# Side-chain replacements in a minibinder against 291_t:CDS:1

The binder covers a largely helical surface of 291_t:CDS:1, a protein from Gigasporaceae, where nonpolar side chains lie among charged and polar ones. All structures and outcomes described here are computed, not measured.

Target sequence: MSSKNNDGFAIIQENPCPSQNSLQKEIDALFAVVYDLLKTLPIDLKLSVEEILAPREQNTEKQPRPQNRFILYRKAYIAHAKEEDPDRTRSMSIDEISKEAAQNWETLPRQAKQFFTILAEIADKRHKQLYPDYIYRPQKKETNEEFGEYIDYSECS

Starting binder, 86 residues: RRRRRRRREFYRAAAERAERFLREAERESGGGISLETIASAASRFYEEFKDEVDEDEAEDLVVFGLKSGNTALAIFFADFFLLLLQ

Structure prediction before any mutation:
């Protein structure tokens, strides 16, 4: 079974009843948008798109949560901070880095926020491919919704 | 009649127009939706709507498309957003 899907991005079907192949076609199309945004991105990324999207950790007995756009942004923020000032970054706790990343997120240009917003959609769709039986667990968040989806680092507790 | 109510009506109306452009492009392409079909539809929408939608509104339309669960619509608005930036 060869994979032959490079001749342009796959046909995106709007009709219901999507298959795993249809989901992959949507992911491929969203990647195309992400790479177009990357061409004019007004911030300096030190990680590739795939490095940002890489799963944090896999546990075969557990289904990890999908990475939201703050988690994805924080990876990029940390990589940038390590290049700018590795000694300072090394001395910072996760809580300190996350607070800094959240503050910096608020001042990002719209194009950069869109980039991570679409990346989060890719991550969510990839998560559905990997864990089709995942039972999502709604979180009781009531702050500035859609934007303050901050994941507590002590989520394992 | 405040800004918020007009914004909701604006986004809904833009989405309905976008869906018409997508359906027209789908019919012209023989019933399929591809990235090229979406880009062509977005380009036609851009030529008609570029003076009615600013960059902030275009950004919001991308988010609206993503939240709708309609990936083709989200890509349509992302293509439109990129056209406005150029």
């Amino acid at each position: 079974m060869s994979s032959k899907n490079n001749d342009g991005f796959a046909i995106i079907q709007e009709n219901p009843c999507p298959s795993q192949n249809s989901l992959q076609k949507e992911i491929d199309a969203l990647f195309a948008v992400v790479y177009d945004l990357l061409k004019t991105l007004p911030i300096d990324l030190k990680l590739s798109v795939e490095e940002i999207l890489a799963p944090r950790e896999q546990n075969t007995e557990k289904q990890p949560r999908p990475q939201n756009r703050f988690i994805l942004y924080r990876k990029a923020y940390i990589a940038h901070a390590k290049e700018e000032d590795p000694d300072r970054t090394r001395s910072m706790s996760i809580d300190e880095i996350s607070k800094e990343a959240a503050q910096n997120w608020e001042t990002l240009p719209r194009q950069a926020k869109q980039f991570f917003t679409i990346l989060a959609e890719i991550a969510d769709k990839r998560h559905k491919q990997l864990y089709p039986d995942y039972i999502y667990r709604p979180q009781k968040k009531e702050t500035n919704e859609e934007f303050g989806e901050y994941i507590d680092y002590s989520e394992c507790s | 009649r405040r800004r918020r109510r007009r914004r909701r009506e604006f986004y809904r109306a833009a989405a309905e127009r976008a869906e018409r452009f997508l359906r027209e492009a789908e019919r012209e392409s023989g019933g399929g939706i591809s990235l090229e079909t979406i880009a062509s539809a977005a380009s036609r929408f851009y030529e008609e709507f570029k003076d009615e939608v600013d960059e902030d509104e275009a950004e919001d339309l991308v988010v609206f498309g993503l939240k709708s669960g309609n990936t083709a619509l989200a890509i349509f608005f992302a293509d439109f957003f990129l056209l406005l930036l150029q």

Binder helix 4 lies against the target's Ala29, Leu30, Val33 and Leu37 and reaches Gln111, while helix 3 meets Arg110, Gln114 and Glu121. Each trial alters the incumbent, the best binder so far, and is judged against it.

## D56E

Binder Asp56, in helix 3, forms a salt bridge with target Arg110. The prediction flags D56E as a possible affinity loss. The variant has no reliable placement on the target. Since the charge is retained, the extra methylene may spoil the geometry of the pairing.

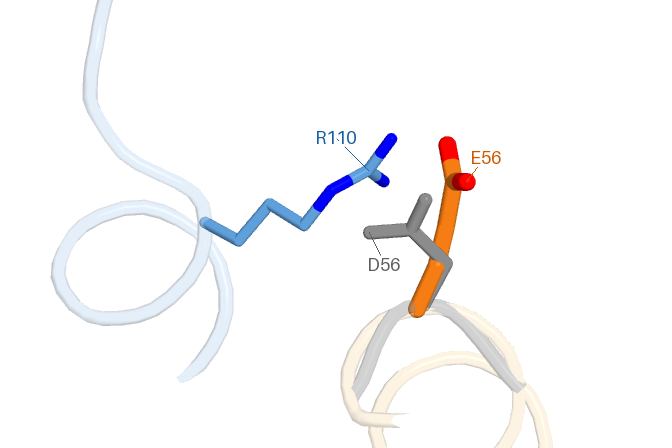
D56E beside target Arg110, overlaid on the earlier pose, with the old side chain gray, the new one orange and the target blue. Only one of the repeated predictions is pictured each time, with dashes for its possible hydrogen bonds; some don't hold up in repeat predictions, and the text doesn't count them.

## E19M

Binder Glu19, in helix 1, has no lasting target contact. E19M makes for a better predicted binder and is carried forward. The binder repositions, but methionine also lacks a steady partner, so direct contacts do not explain the gain.

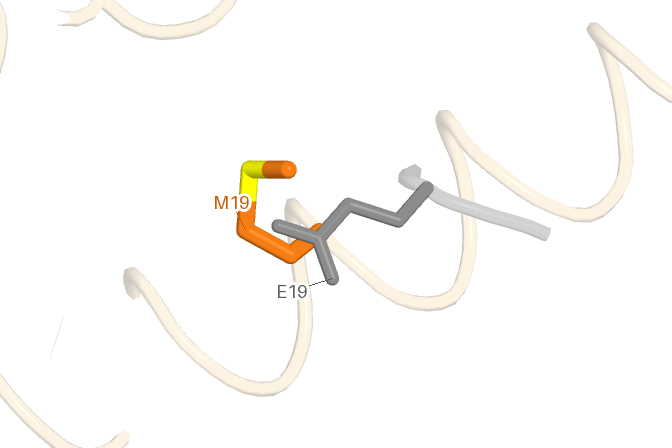
E19M, with no target residue close enough to draw.

## F64Y

Binder Phe64, in helix 3, does not consistently touch the target. The F64Y variant is predicted to bind far more weakly than the incumbent. Its position becomes uncertain, perhaps because the added hydroxyl disturbs the binder's own packing.

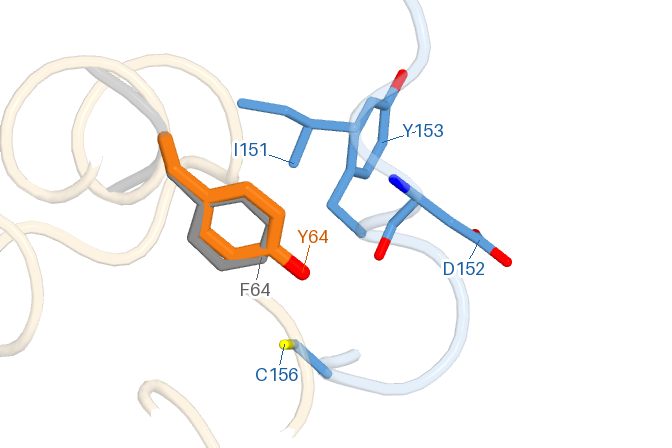
F64Y overlaid on the earlier pose, near target Ile151, Asp152, Tyr153 and Cys156.

## L85E

Binder Leu85, in helix 4, rests against target Gln111. The L85E variant's modelled binding falls far short of the incumbent's. No dependable complex emerges. A carboxylate is costly to remove from water and probably substitutes poorly for leucine's nonpolar surface.

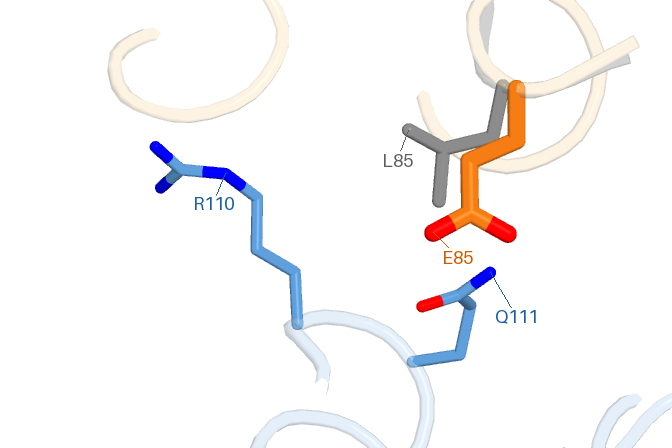
L85E overlaid on the earlier pose, near target Arg110 and Gln111.

## G32E

Binder Gly32 lies in a loop, without a regular target partner. G32E is likely a wash for predicted binding, and the incumbent stays. Glutamate finds no steady partner either, although the binder shifts and its Asp56 gains packing against target Arg110.

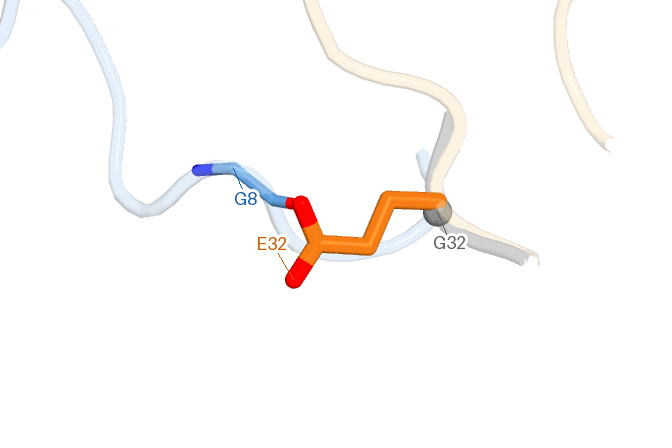
G32E near target Gly8, with the old binder overlaid on the new pose.

## L66K

Here L66K replaces a helix 3 leucine that leans on target Glu121. Predicted binding is greatly diminished. The variant cannot be placed reliably, even though lysine could in principle pair with glutamate. The nearby target Leu30 and Ile118 may make this site too nonpolar for a charge.

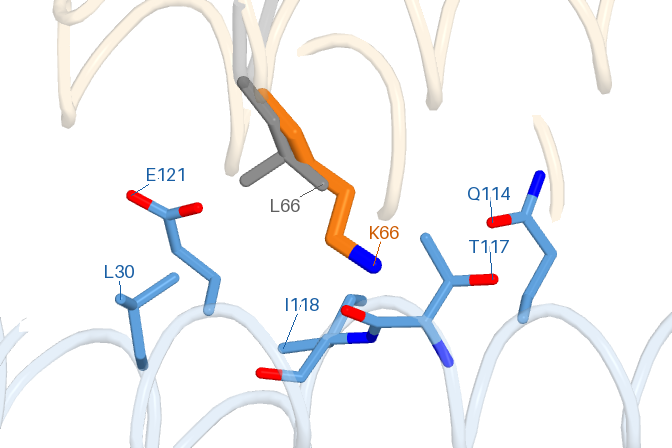
L66K overlaid on the earlier pose, among target Leu30, Gln114, Thr117, Ile118 and Glu121.

## I33L/L82M/L85Q

The binder's loop residue Ile33 has no steady contact, while Leu82 and Leu85 in helix 4 meet target Leu37 and Gln111, respectively. The prediction flags a possible large affinity loss. No bound arrangement is well defined. A polar residue at position 85 is a plausible cause, given L85E, but the three effects are not separated.

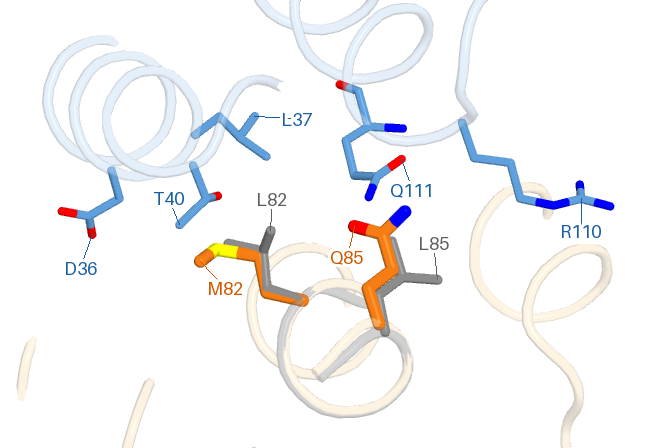
L82M and L85Q overlaid on the earlier pose, near target Asp36, Leu37, Arg110 and Gln111.

## R7Y/Y11L/A78Y

In binder helix 1, Arg7 has no regular partner and Tyr11 contacts target Ile151. Ala78, in helix 4, grazes target Val33 and Ile118. Together the replacements make for a far worse predicted binder, with no trustworthy pose. Tyrosine may crowd the space around position 78, though the loss of the ring at position 11 could also matter.

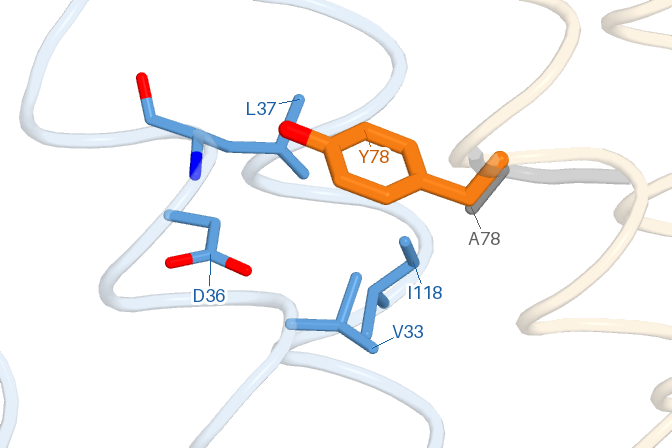
A78Y overlaid on the earlier pose, among target Val33, Asp36, Leu37 and Ile118.

## G32E/S68Q/L82M

Binder Gly32 in the loop and Ser68 in helix 3 lack steady contacts, while Leu82 sits against target Leu37. This variant is predicted to bind more strongly than the incumbent, and all three replacements join E19M.

Glu32 now lies against target Gly8 and Phe9, Met82 keeps the Leu37 contact, and Gln68 remains unpartnered. Binder Ala72 also reaches target Ile11, while binder Glu55 loses a salt bridge to Arg110. Closer engagement of the target's N-terminal segment may explain the gain. No single replacement can take the credit, and G32E alone makes little difference.

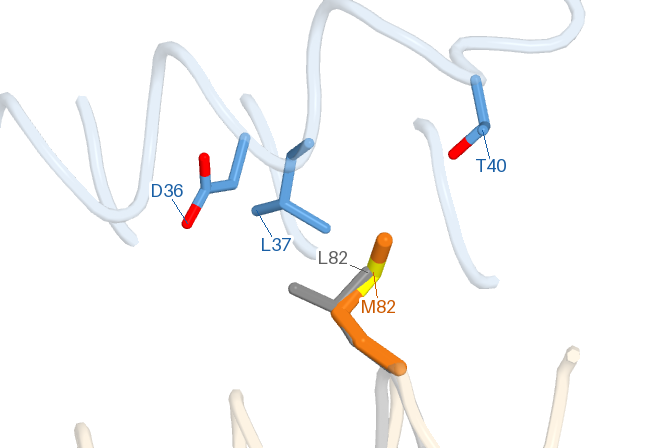
L82M near target Asp36, Leu37 and Thr40, with the old binder overlaid on the new pose.

## D56I/E59R/V62F

In binder helix 3, Asp56 and Glu59 form salt bridges with target Arg110, and Glu59 and Val62 contact target Gln114. The variant's computed binding greatly underperforms the incumbent's. Its placement is unresolved. Removing both acids and setting an arginine beside Arg110 probably turns attraction into repulsion, and phenylalanine may add crowding.

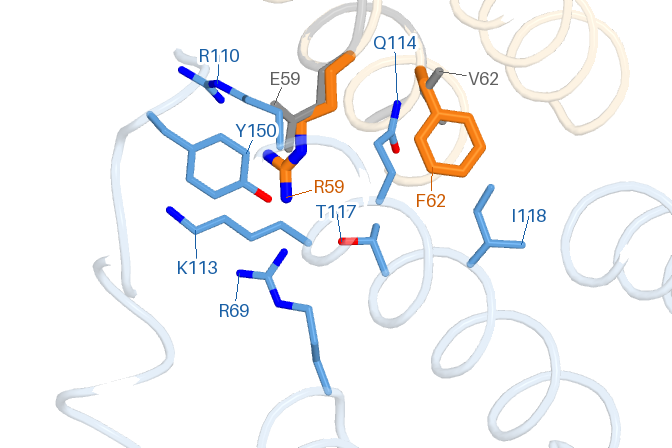
E59R and V62F overlaid on the earlier pose, near target residues including Arg110, Lys113 and Gln114.

## L61A

Binder Leu61, in helix 3, makes no persistent target contact. L61A is likely a major setback for predicted binding. The variant finds no reliable pose. Shortening leucine may leave a cavity within the binder, weakening the support for an interface helix.

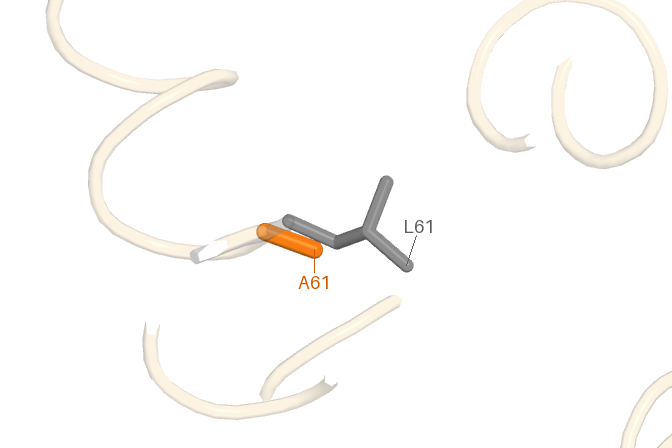
L61A, with no target residue within drawing distance.

## R12E/L22R/D60Y

Binder Arg12 and Leu22, in helix 1, brush target Glu155 and Ile11, respectively, and Asp60 in helix 3 meets target Ile151. Modelled binding is sharply diminished by these replacements. None of the new side chains holds a contact, and the binder moves. Its Met19 and Glu26 leave target Ile11, and its Glu32 leaves Gly8. This loosening may explain the loss, but cannot be assigned to one replacement.

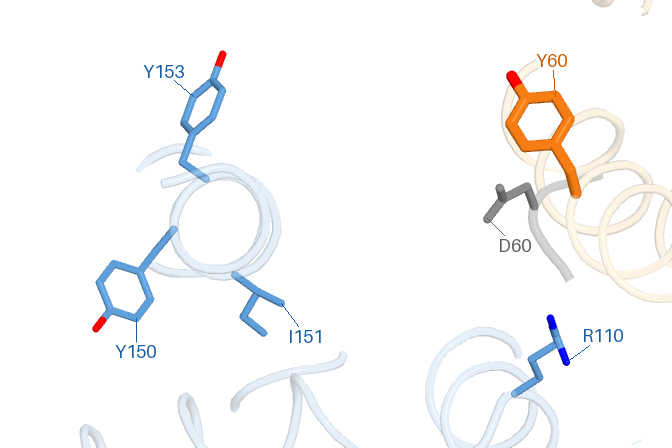
D60Y with target Arg110, Tyr150, Ile151 and Tyr153.

## R8N

Binder Arg8, in helix 1, forms a salt bridge with target Glu155. R8N is flagged for a possible loss of predicted affinity. The shorter, neutral asparagine only skims Glu155. As the binder shifts, its Glu26 leaves target Ile11, Glu32 leaves Gly8, and Ile33 loses a backbone hydrogen bond to Phe9. The salt bridge may help hold the binder's orientation.

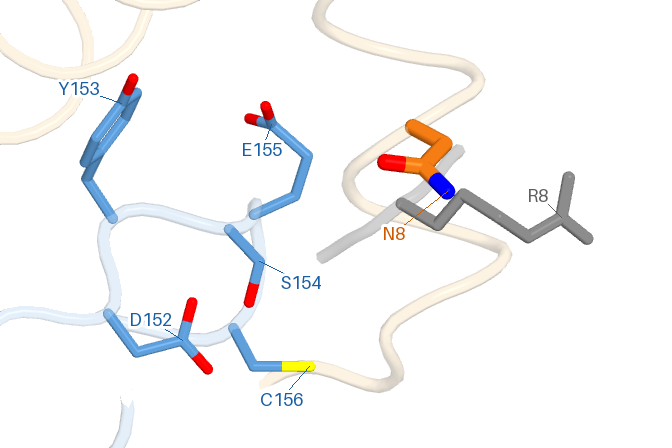
R8N beside the target segment from Asp152 to Cys156.

## E32N/I33M/E59R

In the binder loop, Glu32 contacts target Gly8 and Phe9, while Ile33 touches Ile11 and shares a backbone hydrogen bond with Phe9. Binder Glu59 pairs with target Arg110 and touches Gln114. The combination makes for a much worse predicted binder, with no well-defined complex. Charge reversal beside Arg110 is again a suspect, although the loop replacements may contribute.

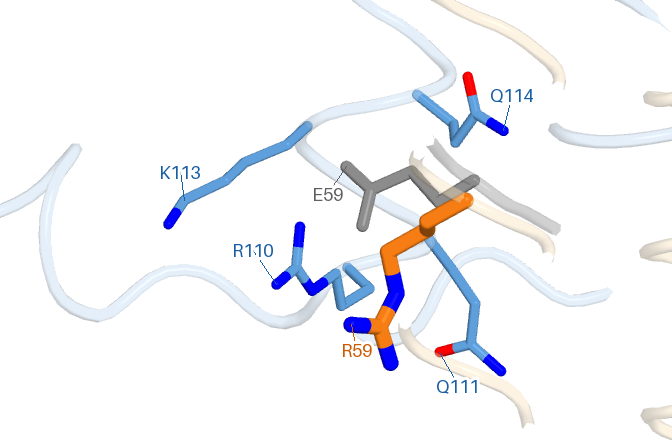
E59R overlaid on the earlier pose, near target Arg110, Gln111, Lys113 and Gln114.

## L22K

Binder Leu22, in helix 1, makes only glancing contact with target Ile11. The L22K variant is expected to be a far weaker binder than the incumbent. In a shifted pose, lysine brushes target Gly8, Phe9 and Ala10, while binder Met19 and Glu26 lose Ile11 and Glu32 loses Gly8. The same losses occur in the variant containing L22R, suggesting that a nonpolar residue here supports the neighboring contacts.

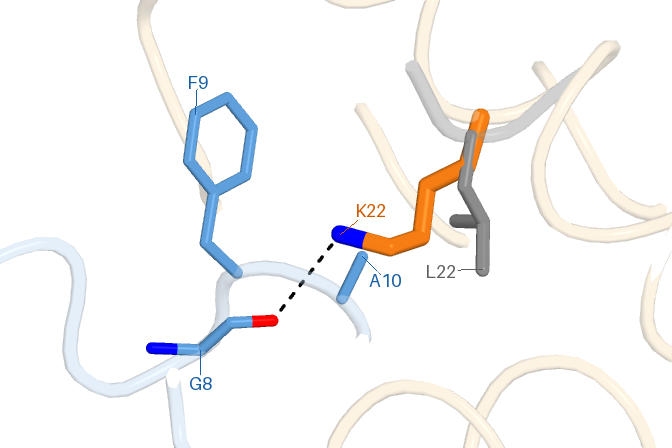
L22K near target Gly8, Phe9 and Ala10, with the old binder overlaid on the new pose.

## D79Y

Binder Asp79, in helix 4, has no steady contact in the incumbent, though in the starting design it lies near the like-charged target Asp36. The D79Y variant's predicted binding far outperforms the incumbent's, and the replacement is kept.

Tyrosine rests on target Val33 and hydrogen-bonds to Asp36. Binder Thr71 gains a hydrogen bond to target Lys125, while binder Leu35 and Glu59 lose their packing against Ala29 and Arg110, respectively. Tyrosine probably suits this mixed patch because it offers a ring to the valine and a hydrogen-bond donor to the acid.

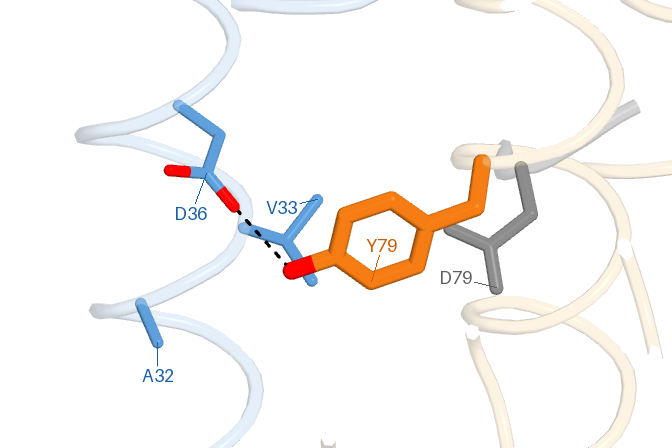
D79Y with target Ala32, Val33 and Asp36.

## A39K/E59D/V63T

Binder Ala39, in helix 2, has no regular partner. In helix 3, Glu59 now only grazes target Arg110, Lys113 and Gln114, and Val63 grazes Thr117. The set is likely a wash for predicted affinity and is not kept. Lys39 forms a salt bridge with target Asp36, Asp59 pairs with Arg110 and hydrogen-bonds to Gln114, and Thr63 still skims Thr117. The binder shifts, and its Glu55 loses packing against Arg110. That loss and the cost of desolvating charges may offset the new bonds.

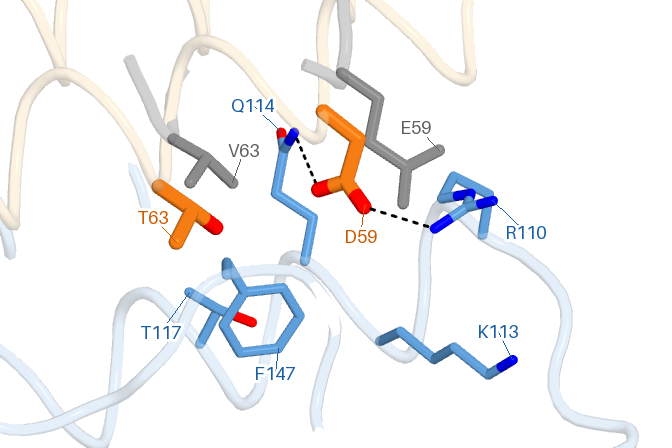
E59D and V63T with target Arg110, Lys113, Gln114, Thr117 and Phe147.

## The final design and the target's preferences

The best design overall is E19M/G32E/S68Q/D79Y/L82M. It is predicted to bind far better than the starting binder, with a confidently modelled interface.

Final sequence: RRRRRRRREFYRAAAERAMRFLREAERESGGEISLETIASAASRFYEEFKDEVDEDEAEDLVVFGLKQGNTALAIFFAYFFMLLLQ

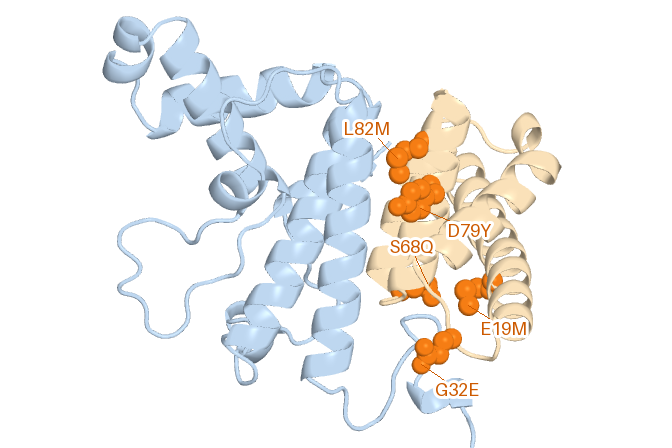
The final complex, with the target pale blue, the binder pale orange and side chains that differ from the start as orange spheres.

The predictions favor a largely nonpolar face on binder helix 4. Thr71, Ile75 and Met82 cover the target helix from Glu26 to Leu37, while Phe81 and Leu85 meet the region around Gln111. The clearest single gain comes from tyrosine at position 79, which serves both target Val33 and Asp36.

On helix 3, they favor acids facing target Arg110, with aspartate preferred to glutamate at position 56, and nonpolar Val62 and Leu66 against target Gln114 and Glu121. Binder Glu26, Ile33 and Ala72 add packing against target Ile11, as does binder Ile38 against Phe9.

The predictions disfavor lysine at binder positions 22 and 66, glutamate at 85 and asparagine in place of Arg8. Arginine at 59 and bulk at 78 are suspect, though tested only in combination. Leu61 and Phe64 appear best retained despite their lack of steady target contact, and additional salt bridges do not by themselves ensure stronger predicted binding.